The starting design was a 63-residue helical minibinder set against a HigA2-like helix-turn-helix domain-containing protein from Pseudomonadota.

Target sequence: MAIEYYDSVWDAIEDTPEEALNMRLRSELMARIAGRVREWDITQKEAAHRLGITQPRLNDLLNGQINKFSLDALVNLTGPANFHLELEIEDEKGVAA

Starting binder: DEIEEDLKKIEEKVESPSDEEARAAASFLDMLLKNFDITPEEQERIEKILEKLVELRKKKKKQ

This is the structural model for those sequences.
């Protein structure tokens, strides 16, 4: 899996590690929501209705327009997309707890 | 075939991408990797695109 290259891309694209983390999380949520929409196998109009957004906004999500979606907006889509979202936070590697 | 057209479009866009285009390309490529059965050839192309995005960004940061 090329996921390791993907993490490196966000570190390179963004100016700070904090924004790189934010973008990585947004990208992961966008991919998961897009995958769920694909699983539904319904029209984009119907999928947008299920998600509570407009069809053009769903199209933006499906085309990877990450700059148009805040992390907050994506978290709010997890419920209508039937995801159970849990937050797990771990200490940084090499830092004493 | 569908992935082929998407990859061609992205390869053209990443020749001289804006920051927004780079972010959208990276996000879209992540979606492809996670939601589709990607052939080894397609994966290699995606990795090359990602490497190019990183290289171009490093050049901008150096100024």
């Amino acid at each position: 899996m090329a996921i390791e290259y993907y993490d490196s891309v966000w570190d390179a694209i963004e100016d700070t590690p904090e924004e790189a983390l934010n973008m990585r999380l947004r990208s992961e949520l966008m991919a998961r929501i897009a995958g769920r929409v694909r699983e539904w196998d319904i029209t984009q109009k119907e999928a947008a209705h299920r998600l509570g957004i407009t069809q053009p906004r769903l199209n933006d999500l499906l085309n990877g327009q990450i700059n148009k979606f805040s992390l907050d907006a994506l978290v709010n889509l997890t419920g209508p997309a039937n995801f159970h979202l849990e937050l797990e936070i771990e200490d940084e590697k090499g830092v004493a707890a | 075939d569908e992935i082929e057209e998407d990859l061609k479009k992205i390869e053209e866009k990443v020749e001289s991408p804006s920051d927004e285009e780079a972010r959208a390309a990276a996000s879209f490529l992540d979606m492809l990797l996670k939601n589709f059965d990607i052939t080894p050839e397609e994966q290699e192309r995606i990795e090359k695109i990602l490497e190019k995005l990183v290289e171009l960004r490093k050049k901008k940061k150096k100024q």

The binder's second helix lay across target W10, the helix around target A31, and target N63 to N67. Its third helix covered target V9, A12 and I13. All structures and outcomes described here are a model's predictions, plausible but untested by experiment.

Mutations always refer to the binder, and each design was made from, and compared with, the best one so far, called the parent.

## Design 1

F28→Q, R57→M and K61→S together ranked lower than the parent. Q28 added a hydrogen bond to the backbone of target N63, but M57 lost arginine's salt bridge to target D15, and positions 57 and 61 gave up their hydrogen bonds to the target backbone at A12 to E14.

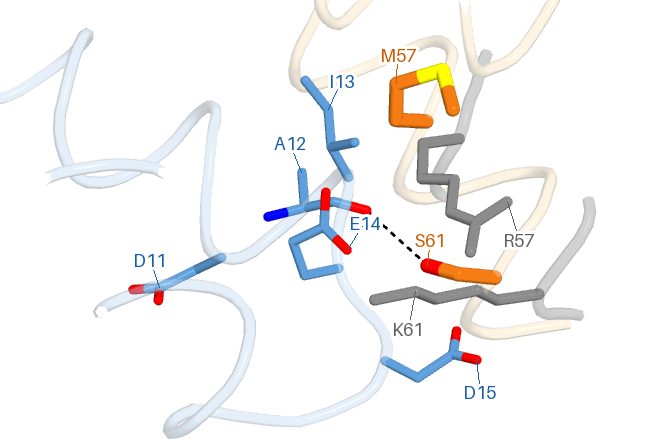
R57→M and K61→S beside target D11 to D15, with old side chains gray, new ones orange and target residues blue. Dashes in these pictures mark polar contacts in a single prediction; only those that persist from model to model count as bonds in the text.

## Design 2

M31→A with E51→I gave a far poorer predicted binder. Methionine had reached target M30, A31, A34, L61 and G64, whereas alanine touched only target A31. New packing between I51 and target Y5 apparently could not compensate for uncovering this largely nonpolar patch.

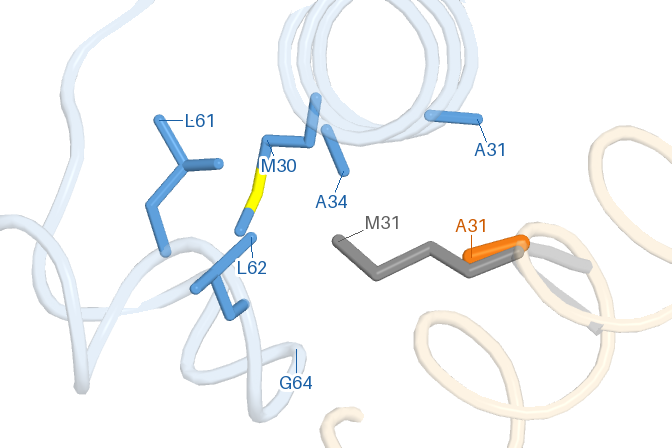
M31→A among target M30, A31, A34, L61 and G64.

## Design 3

A24→S and V54→I left the ranking about the same, and the parent was retained. Serine, like alanine, only grazed the target around G64 to I66. Isoleucine met the same target residues as valine, V9 and A12, despite its extra carbon.

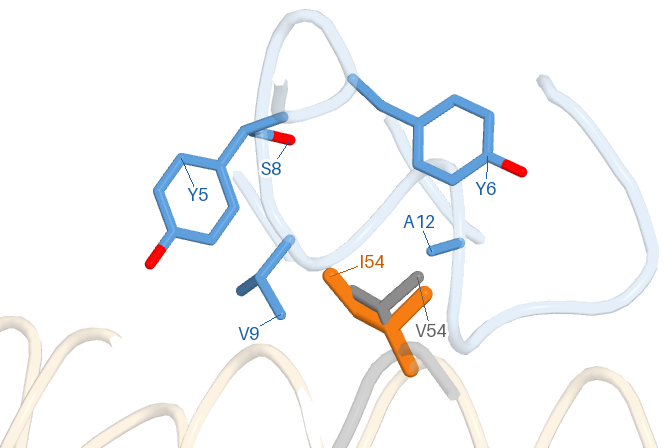
V54→I near target Y5, S8, V9 and A12.

## Design 4

With R23→W and K61→S, the design was predicted to bind far worse. R23 had rested against target W10, M23 and N67 while pairing its charge with target E14, and K61 had hydrogen-bonded to the target backbone. The model could not place this variant reliably, so its new contacts are unknown.

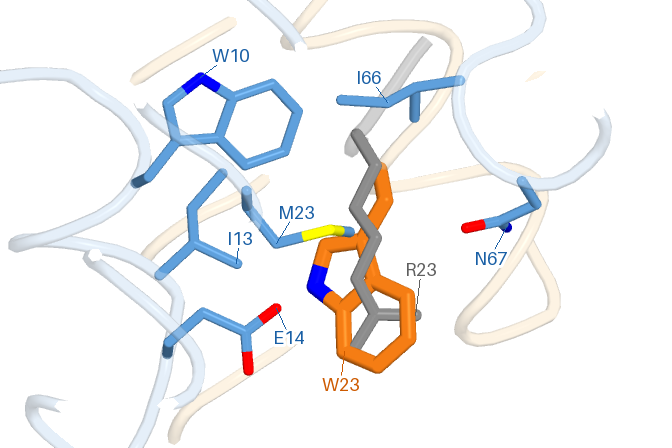
R23→W among target W10, E14, M23 and N67.

## Design 5

D30→Q and R57→F ranked higher, producing a new parent. Glutamine, longer than aspartate and uncharged, kept the hydrogen bond to target S27, added one to target W10 and lay against target Y6. F57 surrendered arginine's polar contacts but still covered target A12 and I13, a nonpolar surface suited to a ring. Either mutation could account for the gain.

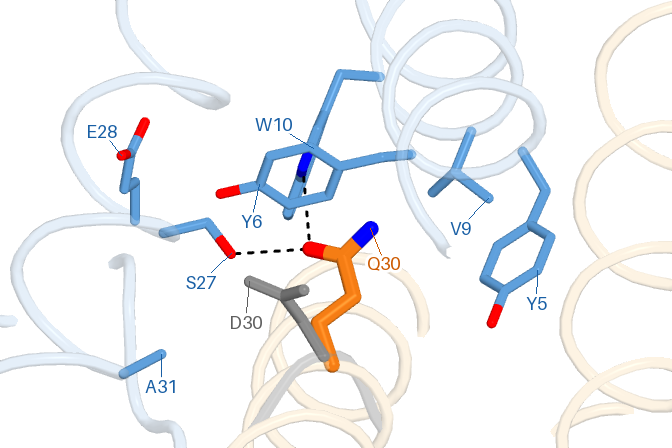
D30→Q beside target Y6, W10 and S27.

## Design 6

A24→S with M31→I made a better predicted binder, and both were carried forward. S24 remained at the fringe. I31 touched only target A31 and A34, while binder L53 gained contact with target V9. The narrower reach at position 31 does not explain the improvement, although a branched side chain may lose less freedom on binding than flexible methionine.

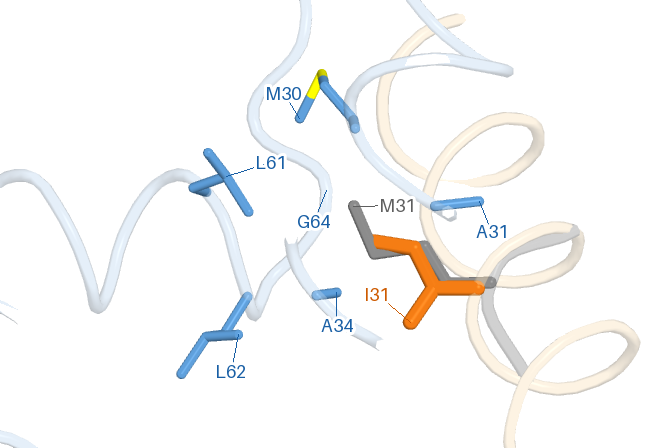
M31→I near target M30, A31, A34 and L61.

## Design 7

The pair F28→L and I31→V was predicted to be very harmful. L28 still met target N63, and V31 still met target A31 and A34. Unchanged partners hardly explain so large a drop, but both side chains were smaller and may have filled the interface less snugly.

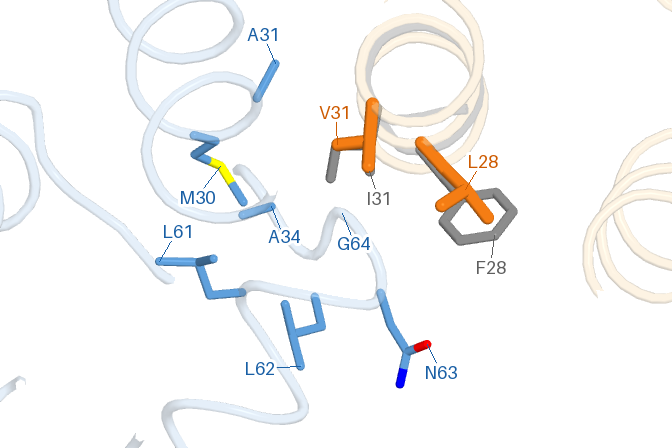
I31→V and F28→L beside target A31, A34 and N63.

## Design 8

S27→A and E47→L were predicted to be harmless but brought no clear gain, so neither was kept. Alanine sat against target G64 and I66 as serine had, suggesting that the hydroxyl was dispensable. L47 retained contact with target Y5 and also packed against target A2.

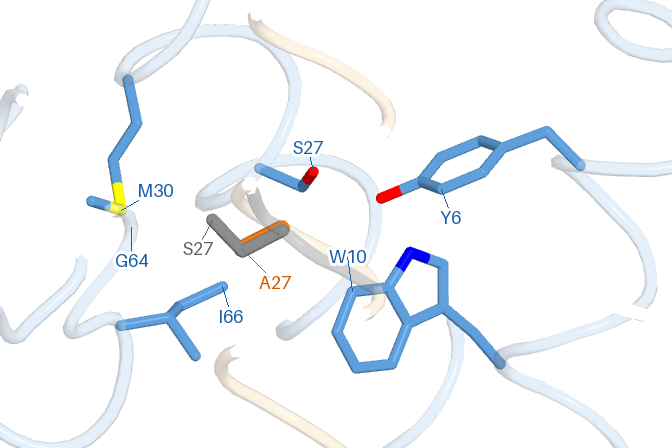
Binder S27→A near target W10, G64 and I66.

## Design 9

A26→E and F28→H made the design much less likely to bind, by the model. E26 extended to target I13, and H28 hydrogen-bonded to the backbone of target N63, while binder Q30 lost its bond to target S27. Glutamate among target V9, W10 and I13 may have been costly, since nonpolar neighbors cannot replace the water around a charge.

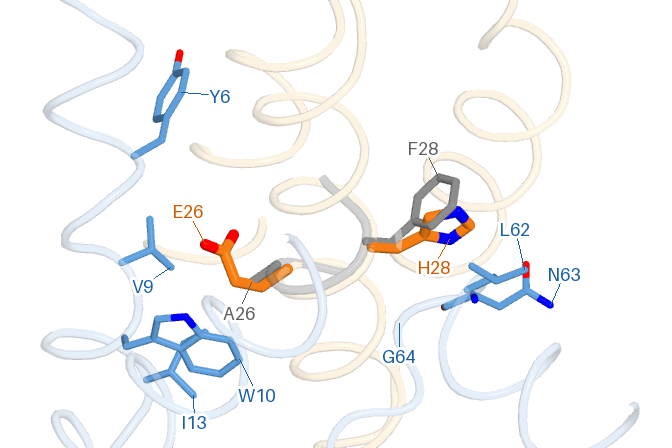
A26→E and F28→H with target V9, W10, I13 and N63.

## Design 10

R23→Y with E51→M ranked far lower. Tyrosine preserved packing against target I13, M23 and N67 but lost target W10 and the salt bridge to target E14. M51 reached target Y5, apparently too little to offset those losses.

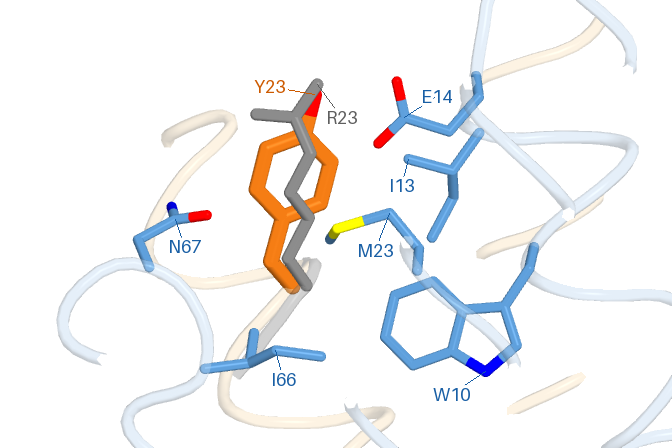
R23→Y among target W10, I13, E14 and M23.

## Design 11

S24→Q and F57→L yielded a poorer predicted binder. Q24 formed hydrogen bonds to target Q65 and the backbone of target N63. However, L57 kept only target I13, losing target A12, and binder L53 lost target V9. Thinner packing along the third helix may have outweighed the new bonds.

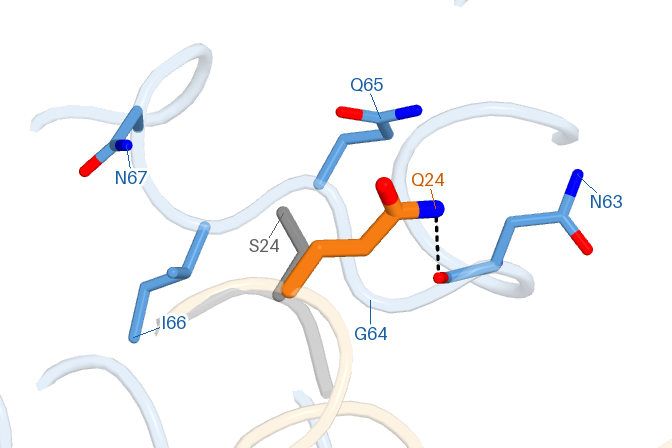
S24→Q beside target N63 to N67.

## Design 12

Together, S27→A, E51→K and V54→I were predicted to be helpful, and this design became the parent. A27 kept serine's contacts. K51 lay against target Y5, where glutamate had made no lasting contact, and I54 covered target Y5 and S8 as well as V9 and A12. The mutations at 27 and 54 had each appeared without benefit before, which points to K51 or the combination, though neither was isolated.

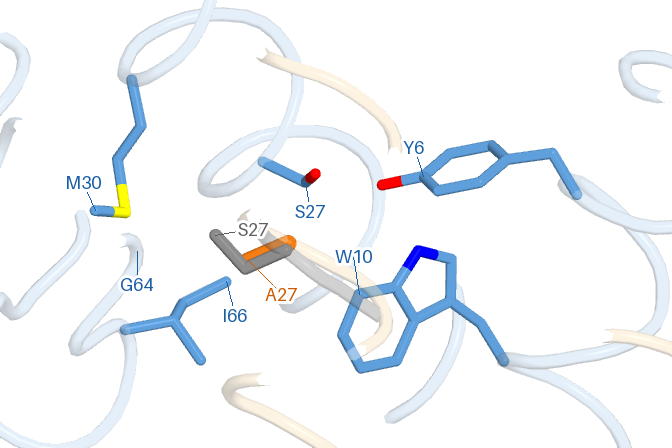
Binder S27→A with target Y6, W10, G64 and I66.

## Design 13

D6→K with K34→E was predicted to bind about as well as the parent, which stayed in place. K6 gained a hydrogen bond to target N63. E34 lost lysine's salt bridge to target E28, but also removed a positive charge from beside target R32. These effects may have cancelled.

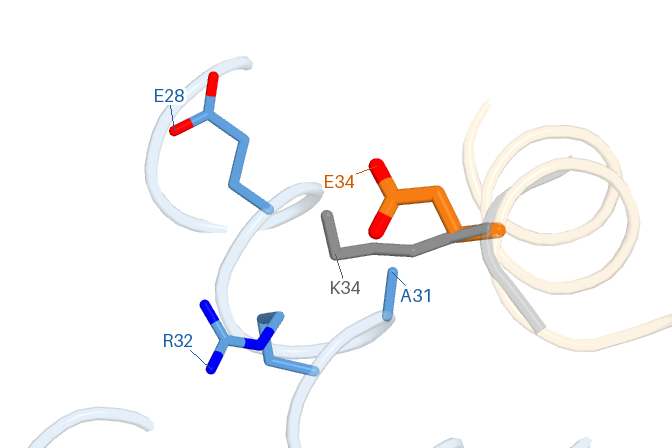
K34→E beside target E28, A31 and R32.

## Design 14

Combining R23→W, Q30→M and F57→M gave a far poorer predicted binder. W23 packed broadly but lacked the salt bridge to target E14, and M30 lost glutamine's hydrogen bonds to target Y6, S27 and E28. M57 still covered target A12 and I13. The missing polar contacts are a plausible cause.

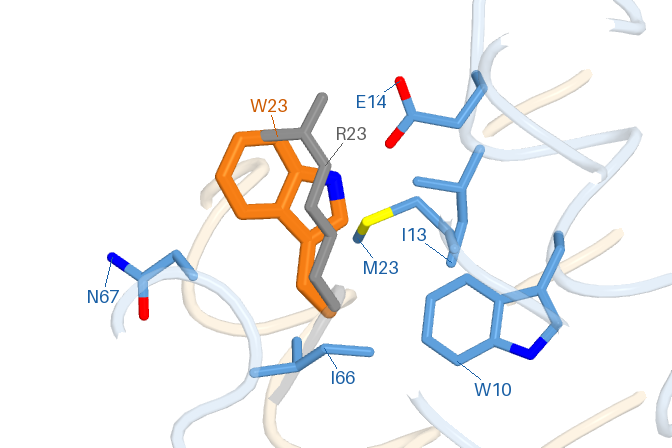
R23→W with target W10, I13, E14 and N67.

## Design 15

The design carrying N35→S, Q43→E and F57→M ranked lower. S35 kept its backbone hydrogen bond to target R38 but lost asparagine's bond to the backbone of target A31 and its contact with target G35. E43 gained a bond to the backbone of target A2, and M57 kept phenylalanine's partners. The shorter serine or the missing ring may have been responsible.

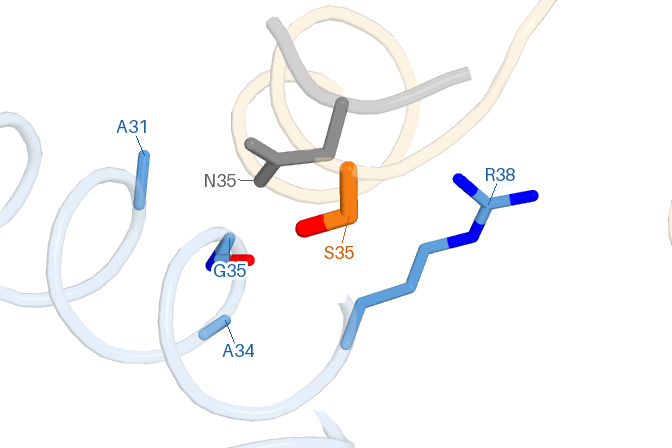
N35→S beside target A31, G35 and R38.

## Design 16

Q43→V and I54→W were predicted to be harmful as a pair. Position 43 lost only a glancing contact with target M1 and A2. Tryptophan kept target S8 and A12 but lost target Y5 and V9, suggesting that its bulky ring fitted less well than isoleucine.

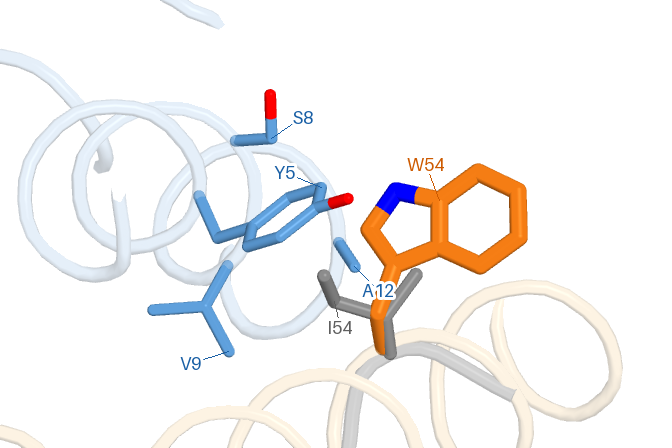
I54→W near target Y5, S8, V9 and A12.

## The resulting binder

Design 12 was the best overall and ranked far higher than the start. It carried A24→S, S27→A, D30→Q, M31→I, E51→K, V54→I and R57→F.

Final binder: DEIEEDLKKIEEKVESPSDEEARSAAAFLQILLKNFDITPEEQERIEKILKKLIELFKKKKKQ

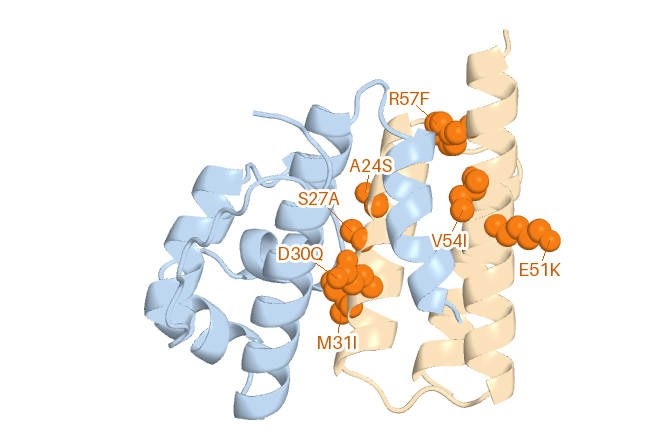
The final complex, with the target pale blue, the binder pale orange and side chains that differ from the start as orange spheres.

## What this target wants

Because mutations were always made in groups, preferences at single positions are inferences. On the binder's second helix, the predictions favor arginine at 23 to pair with target E14, glutamine at 30 to hydrogen-bond with target Y6, S27 and E28, and asparagine at 35 to reach the target backbone. Among these polar anchors they favor small residues at 26 and 27, phenylalanine at 28, and isoleucine at 31 against target A31 and A34.

On the third helix, they favor covering the target from Y5 to I13 with leucine at 50, lysine at 51, isoleucine at 54 and phenylalanine at 57, while lysine at 61 bonds to the target backbone.

They argue against aromatic residues at binder position 23, a negative charge at 26, replacing F28, shrinking 31 to alanine or valine, and tryptophan at 54. New hydrogen bonds at the rim did not rescue designs that disturbed the central contacts.